Q: What chemical problem does this site pose for a binder?

A: The site, on the bacterial tRNA threonylcarbamoyladenosine biosynthesis protein TsaE, mixes nonpolar side chains with charged ones and exposed backbone. A binder has to cover the greasy parts while leaving polar groups with either water or a partner. Every structure and binding outcome here is computed rather than measured.

Q: The target sequence is: MIVLAKNLSETEKLARRVALELRVGREATILALSGDLGSGKTTFVKALAKALGVRGVATSPTFVLLKKYHLAPSKTTQTGFHQLIHGDFYRLQDSRDLAPLKWAELVLEPKNLIVIEWPEQVGGVGKKAKAIFFKHLSENEREIKIPWLKENSLKN

The starting design, a 64-residue helical minibinder, is: SAEEEAEEDFAYLIIQLIRDHRKFIRRQERAGASRRTLRRLRRAFDAFIDELFEKFEEAEAAAQ

Here is the predicted structure of the unmutated complex.
Amino acid sequence: MIVLAKNLSETEKLARRVALELRVGREATILALSGDLGSGKTTFVKALAKALGVRGVATSPTFVLLKKYHLAPSKTTQTGFHQLIHGDFYRLQDSRDLAPLKWAELVLEPKNLIVIEWPEQVGGVGKKAKAIFFKHLSENEREIKIPWLKENSLKN
Amino acid sequence: SAEEEAEEDFAYLIIQLIRDHRKFIRRQERAGASRRTLRRLRRAFDAFIDELFEKFEEAEAAAQ
């Protein structure tokens, strides 16, 4: 699925749809967000967190690497996820940088929804992830490619 | 499903290509490549990635 997002409202609509399509699995669900600076990754995370009833998602966690948020109780019941984990791997160099974060433990918890910006900075991150690709087209337009999300056949 | 796995495998391939391209660009920068050269290399890579997405979508549609 490829979406041209012309404003925040369109990004929020896409984030709500993504939230509805995600299902708790045997391990954590990982969203891998790839794209350059200004391509809309952090905006998408804010919109997703809002759709999940998470409060206070203001900035990317680039300097602290990971931030953990609890879902609203109604969204926990609806989705099965209990925690949103927002990571920004821009400053990481390889997979050994993940050990201090207890990454292996986070990935094994099925109640975790993990959203990672700059997944390509660390080898192996994204292997079983649901990837989303962001491209800056113009001042007001972002292209968002979601290979695992089917186009809505009910676009009537 | 097999379709979901194929989509995940494709997306992971794209992530790995982006990773290798970023390493290549950093090496060219350290070697003193001009800003024009780096811009051309980035644009060529972006076009290649766009073509891969188009071909994957075509292959998925044909398999339906």
């Amino acid at each position: 699925m490829i979406v041209l997002a012309k404003n925040l409202s369109e990004t929020e609509k896409l984030a709500r749809r993504v939230a509805l399509e995600l299902r708790v699995g045997r391990e954590a669900t990982i969203l891998a967000l790839s794209g350059d600076l200004g391509s809309g990754k952090t905006t998408f995370v804010k919109a997703l967190a809002k759709a999940l009833g998470v409060r206070g998602v203001a900035t990317s966690p680039t300097f602290v690497l990971l931030k953990k948020y609890h879902l609203a109780p109604s969204k926990t019941t609806q989705t099965g996820f209990h925690q949103l984990i927002h990571g920004d791997f821009y400053r990481l160099q390889d997979s050994r940088d993940l050990a201090p974060l207890k990454w292996a433990e986070l990935v094994l918890e099925p109640k975790n929804l993990i959203v990672i910006e700059w997944p390509e900075q660390v080898g192996g991150v994204g292997k079983k992830a649901k990837a989303i690709f962001f491209k800056h087209l113009s001042e007001n337009e972002r292209e968002i490619k979601i290979p695992w999300l089917k186009e809505n056949s009910l676009k009537n | 499903s097999a379709e979901e796995e194929a989509e995940e495998d494709f997306a992971y391939l794209i992530i790995q290509l982006i990773r290798d391209h970023r390493k290549f660009i950093r090496r060219q920068e350290r070697a003193g490549a001009s800003r024009r050269t780096l811009r051309r290399l980035r644009r060529a890579f972006d076009a290649f990635i766009d073509e891969l997405f188009e071909k994957f979508e075509e292959a998925e549609a044909a398999a339906q």

Each trial is compared with the best design so far, the reference. Tell me if the binder swap Ile14Tyr compromises binding.

A: Yes, predicted binding is badly compromised. Ile14, in the binder's first helix, rests against target Phe133, and with tyrosine no reliable complex emerges. The larger, hydroxyl-bearing ring probably fits poorly there. The start remains the reference.

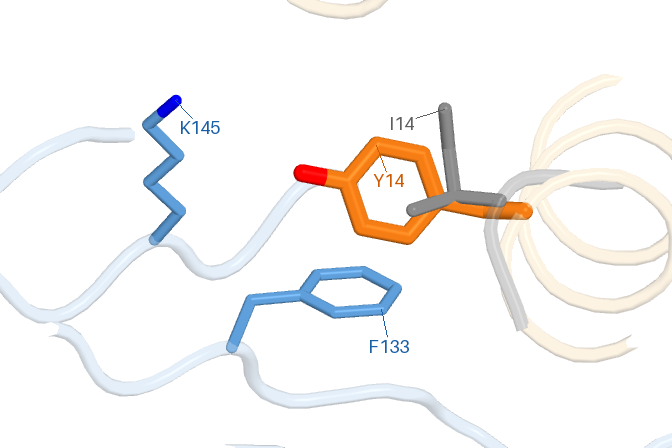
Ile14Tyr near target Phe133 and Lys145, with the old side chain gray, the new one orange and target residues blue. Each close-up shows one of several predicted models, with close polar atoms joined by dashes; some don't hold up in repeat predictions, and the text doesn't count them.

Q: Does binding survive Glu57Tyr intact?

A: Yes, and it is predicted to improve. Glu57, in the binder's second helix, has no steady partner, whereas tyrosine hydrogen-bonds to the backbone of target Met1 and lies against target Ile2. It seems to extend the interface by offering both a polar tip and a nonpolar face. This variant becomes the reference.

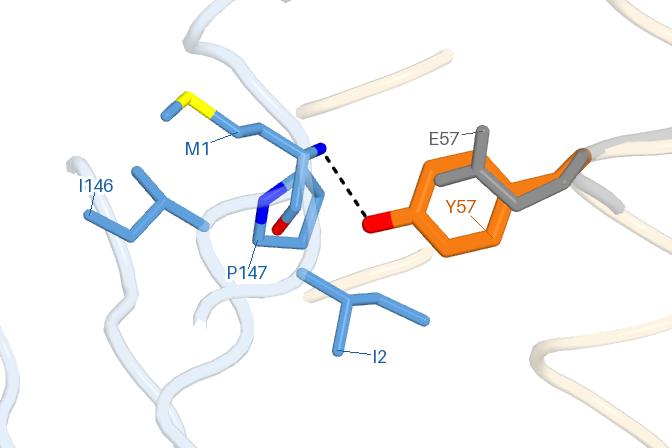
Glu57Tyr beside target Met1, Ile2, Ile146 and Pro147.

Q: Would Ile18Phe strengthen how the binder grips the target?

A: No, the modelled grip is far weaker, and the swap is dropped. First-helix Ile18 sits against target Glu120 and Phe133, while the phenylalanine variant has no convincing placement. Both side chains are hydrophobic, so size or shape is the likely problem.

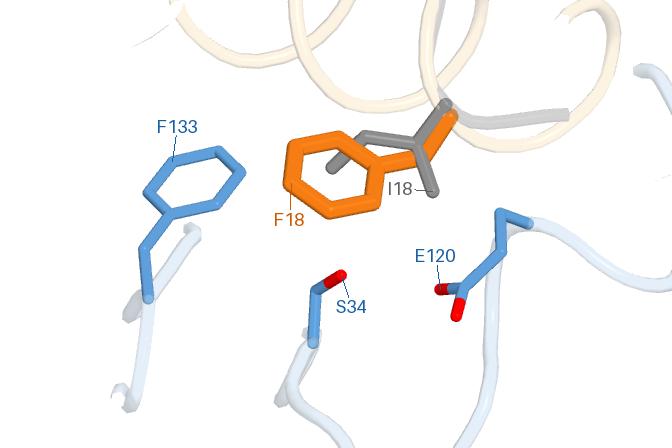
Ile18Phe laid onto the reference pose, with target Ser34, Glu120 and Phe133.

Q: Does Ala11Lys make this binder stickier to the target?

A: No, it is predicted to be much less sticky, so the reference stands. Ala11, in the binder's first helix, also touches target Phe133. With lysine the binding mode becomes uncertain, perhaps because a long, charged chain cannot fit where a methyl group meets the ring.

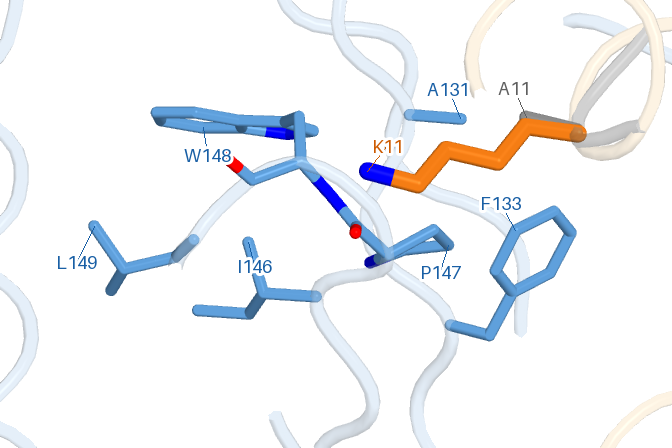
Ala11Lys laid onto the reference pose, near target Ala131, Phe133, Pro147 and Trp148.

Q: Does the Glu7Leu variant weaken or strengthen the binder's association with the target?

A: It greatly weakens the computed association and is set aside. In the reference, first-helix Glu7 forms a salt bridge with target Lys150. Leucine cannot pair with that charge, which may be why no dependable complex is found.

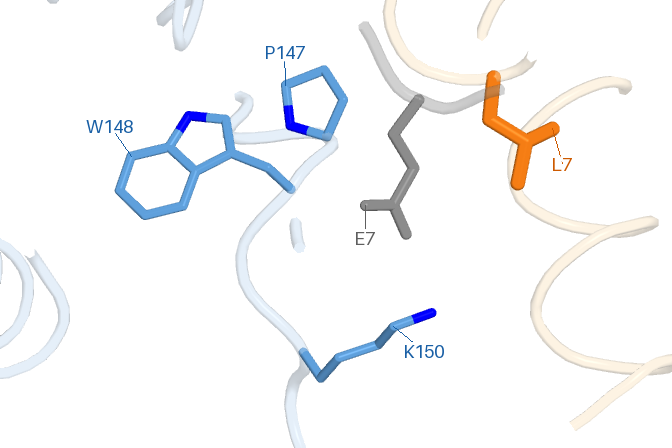
Glu7Leu laid onto the reference pose, with target Pro147, Trp148 and Lys150.

Q: Does binding survive Tyr12Thr intact?

A: No, predicted binding weakens sharply, and tyrosine stays. From the first helix, Tyr12 lies along target loop residues Gly124, Gly126 and Lys127 and hydrogen-bonds to the Gly124 backbone. The threonine variant has no trustworthy pose. Glycines leave backbone open to a flat ring, and threonine is probably too short to cover it.

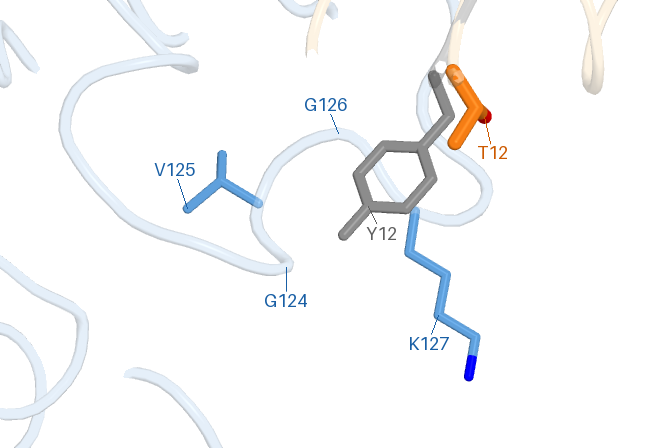
Tyr12Thr beside target Gly124, Val125, Gly126 and Lys127.

Q: Would Phe53Ala strengthen the binder's grip?

A: No, the expected grip is far weaker, so the swap is discarded. Phe53 reaches from the binder's second helix to target Phe133 and Lys145. With alanine the binder cannot be placed reliably, plausibly because removing the ring leaves a gap in the nonpolar packing.

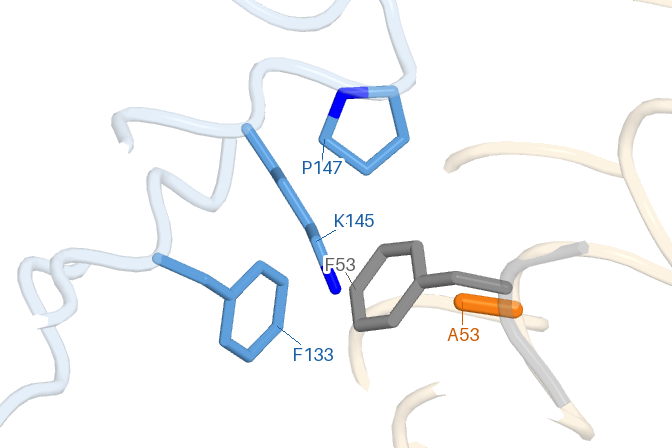
Phe53Ala laid onto the reference pose, with target Phe133, Lys145 and Pro147.

Q: Does Arg19Glu make the binder stickier?

A: No, much less sticky in the prediction, and arginine is retained. First-helix Arg19 hydrogen-bonds to the backbone of target Gln93, Glu120 and Gln121, and leans on Glu120, Val122 and Gly123. Glutamate gives no clear bound arrangement, presumably because it cannot donate those bonds and brings negative charge toward target Glu120.

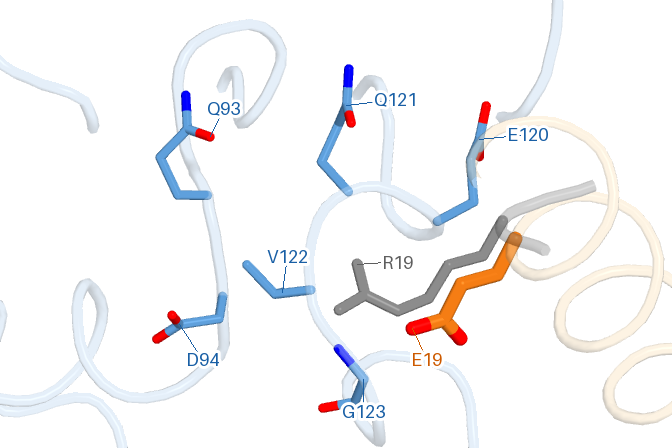
Arg19Glu among target Gln93, Asp94 and Glu120 through Gly123.

Q: Does the Arg22Pro variant weaken or strengthen the association?

A: It severely weakens the modelled association and is not kept. First-helix Arg22 forms salt bridges with target Asp36 and Glu120 and touches target Trp118. No credible complex appears with proline, which lacks a backbone amide hydrogen and may distort the helix.

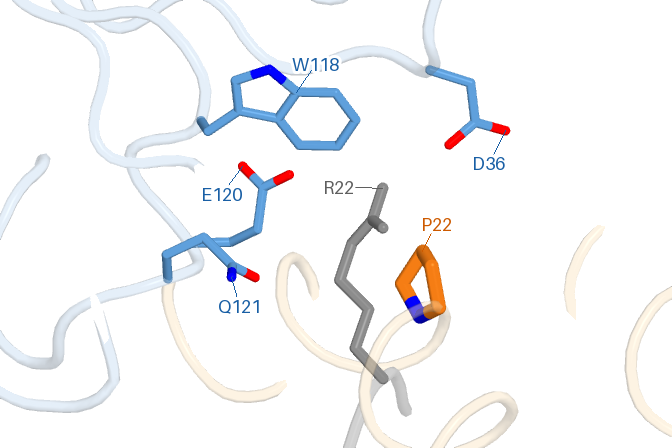
Arg22Pro laid onto the reference pose, with target Asp36, Trp118 and Glu120.

Q: Tell me if Arg22Met compromises binding.

A: It doesn't; predicted binding strengthens, and this becomes the reference. Methionine keeps the contact with target Trp118 but gives up the salt bridges, and binder Arg19 loses its bond to target Gln93. Those losses don't explain the gain. Still, the charge appears dispensable, which suggests that proline's trouble lies in the backbone, since methionine suits a helix well.

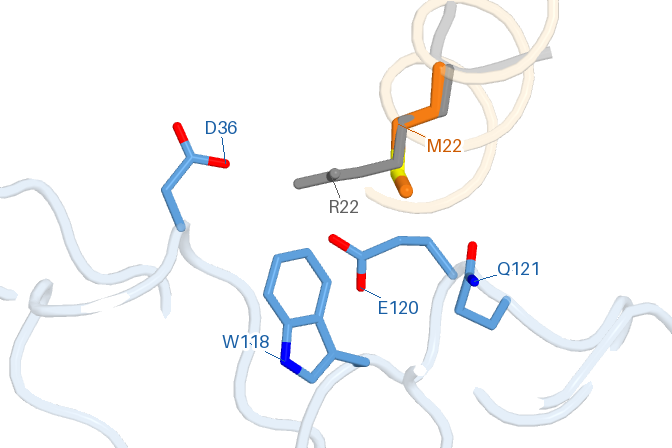
Arg22Met beside target Asp36, Trp118 and Glu120.

Q: Does binding survive Ala11Gly intact?

A: Yes, and computed binding improves, so Gly11 joins Tyr57 and Met22 in the reference. Where alanine rests on target Phe133, glycine only grazes it and Ala131. Binder Phe10 now meets target Pro147, while binder Gln16 and Arg19 gain hydrogen bonds to the backbone of target Gly123 and Gln93, respectively. Binder Tyr12 slips off target Gly124, and Arg19 off target Val122. Removing the methyl may let the helix settle more favorably.

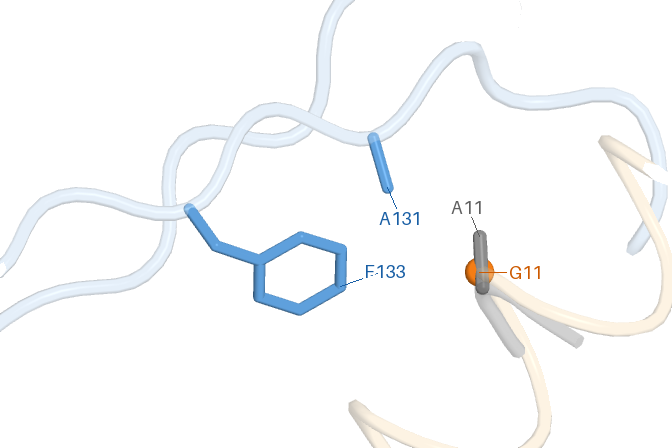
Ala11Gly facing target Ala131 and Phe133.

Q: Would Gly11Ile strengthen how the binder grips the target?

A: No, it greatly weakens the predicted grip, and glycine stays. Isoleucine makes fuller contact, with target Phe133 and Pro147, and binder Glu8 and Asp9 gain salt bridges to target Lys128 and Lys127. However, binder Glu3, Glu7 and Phe10 lose their respective contacts with target Lys150, Trp148 and Pro147. As with lysine, bulk here probably displaces the helix.

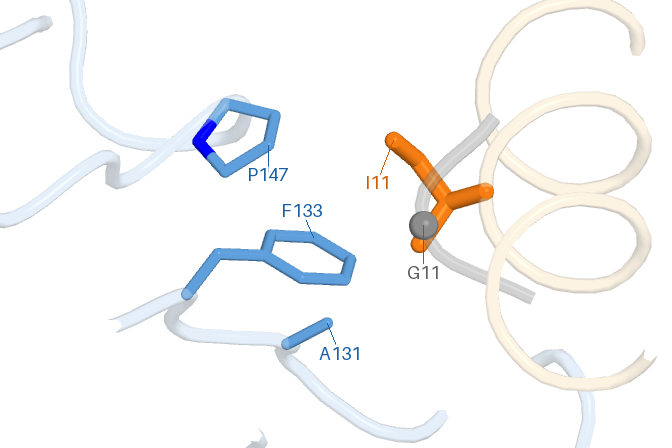
Gly11Ile facing target Ala131, Phe133 and Pro147.

Q: Does Tyr12Thr make the current reference stickier?

A: No, it is again predicted to be far less sticky and is dropped. Tyrosine covers target Gly126 and Lys127, whereas threonine merely brushes Gly126 and Lys128. Binder Gln16 and Arg19 lose their bonds to target Gly123 and Gln93. Gains elsewhere, including a salt bridge from binder Glu8 to target Lys130, apparently cannot replace the ring's hold on the loop.

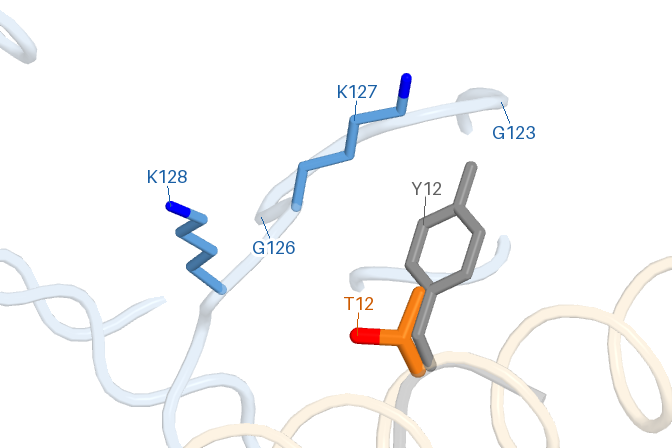
Tyr12Thr beside target Gly123, Gly126, Lys127 and Lys128.

Q: Does the Ile14Leu variant weaken or strengthen the association?

A: Neither; the computed association is about the same, and the reference keeps isoleucine. Both side chains rest against target Phe133. Set beside the tyrosine trial, this suggests that moderate size and aliphatic character matter more than where the chain branches.

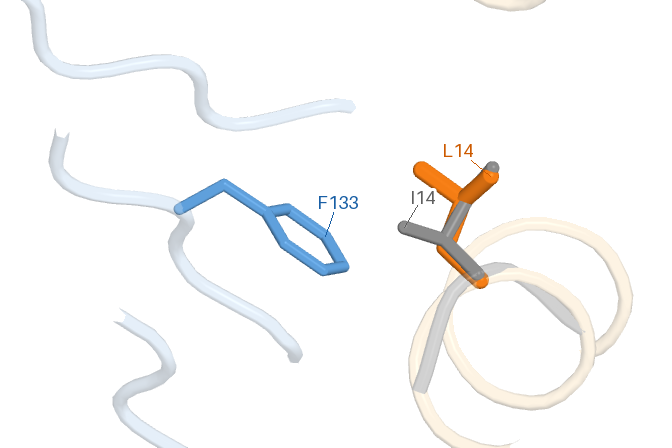
Ile14Leu next to target Phe133.

Q: Tell me if Ile18Pro compromises binding.

A: Yes, modelled binding is severely compromised, leaving the reference unchanged. Isoleucine's packing against target Glu120 and Phe133 gives way to an uncertain pose. Proline probably both fills the space poorly and disrupts the first helix.

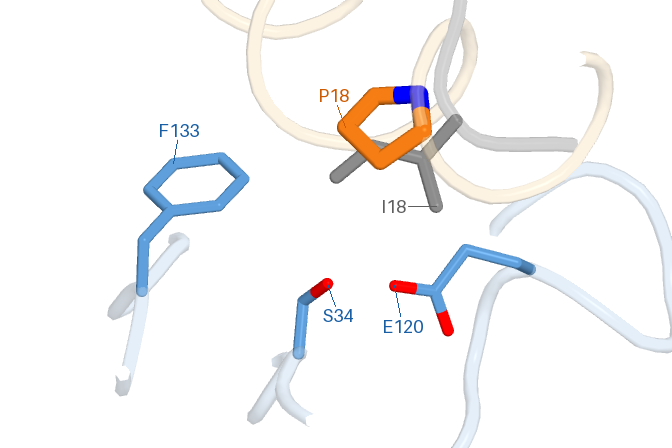
Ile18Pro laid onto the reference pose, with target Ser34, Glu120 and Phe133.

Q: Does binding survive Glu7Trp intact?

A: No, it is predicted to weaken, so glutamate remains. Like Glu7 in this reference, tryptophan touches target Pro147 and Trp148, but the salt bridge to target Lys150 is gone. Binder Phe10 and Phe56 also leave target Pro147, and binder Tyr57 stops packing against target Met1. Together with the leucine trial, this suggests that nonpolar surface cannot substitute for the charge.

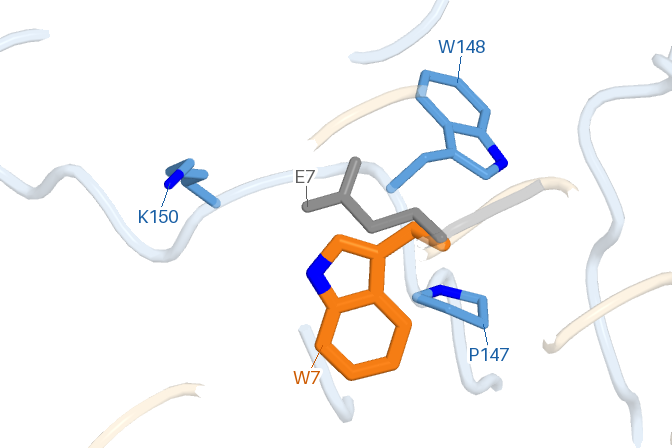
Glu7Trp beside target Pro147, Trp148 and Lys150.

Q: Would Glu60Gln strengthen the grip?

A: No, predicted binding stays roughly where it is, and the swap is not carried forward. Second-helix Glu60 forms a salt bridge with target Lys150, while neutral glutamine only skims Lys150 and Pro147. The bridge may matter little because binder Glu3 and Glu7 already pair with that lysine.

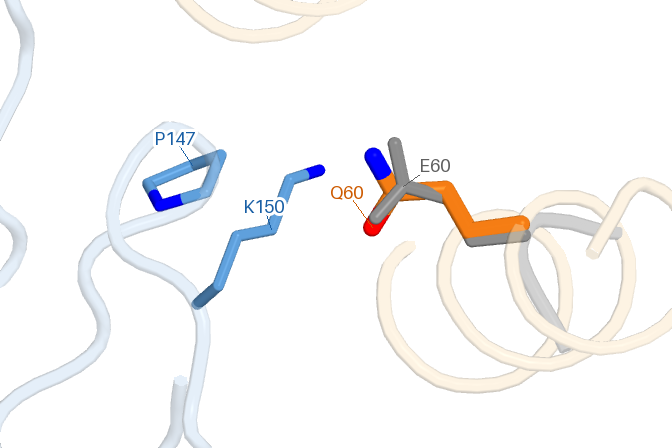
Glu60Gln near target Pro147 and Lys150.

Q: Which design comes out best overall?

A: The Ala11Gly/Arg22Met/Glu57Tyr variant, which has a confidently modelled interface and is predicted to bind far better than the start. Its sequence is: SAEEEAEEDFGYLIIQLIRDHMKFIRRQERAGASRRTLRRLRRAFDAFIDELFEKFYEAEAAAQ

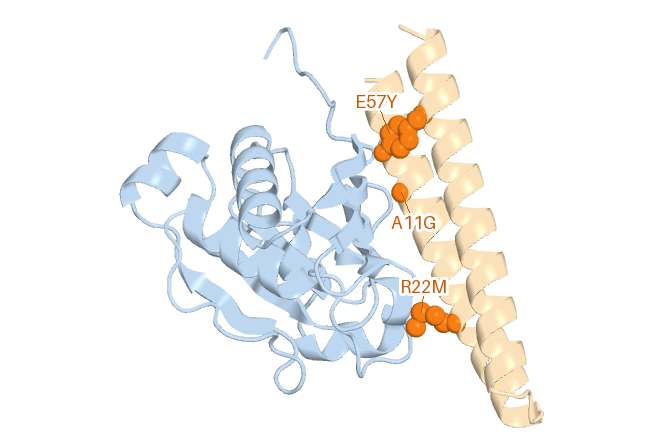
The whole final complex, with the target pale blue, the binder pale orange and the Ala11Gly/Arg22Met/Glu57Tyr swaps as orange spheres.

Q: What does this target want from a binder?

A: The predictions favor closely fitted nonpolar packing around target Phe133, supplied by binder Ile15, Ile18, Phe53 and isoleucine or leucine at 14, with glycine leaving room at 11. Around that core, they favor binder Tyr12 along the target's glycine-rich loop, Arg19 donating hydrogen bonds to target backbone, Glu7 pairing with target Lys150, and Tyr57 reaching the start of the target chain. Methionine is preferred to arginine at binder position 22, and the charge at 60 appears optional.

They disfavor bulk at binder position 11, the aromatic rings tried at 14 and 18, small replacements at 12 and 53, nonpolar residues at 7, charge reversal at 19, and proline at 18 or 22 within the first helix.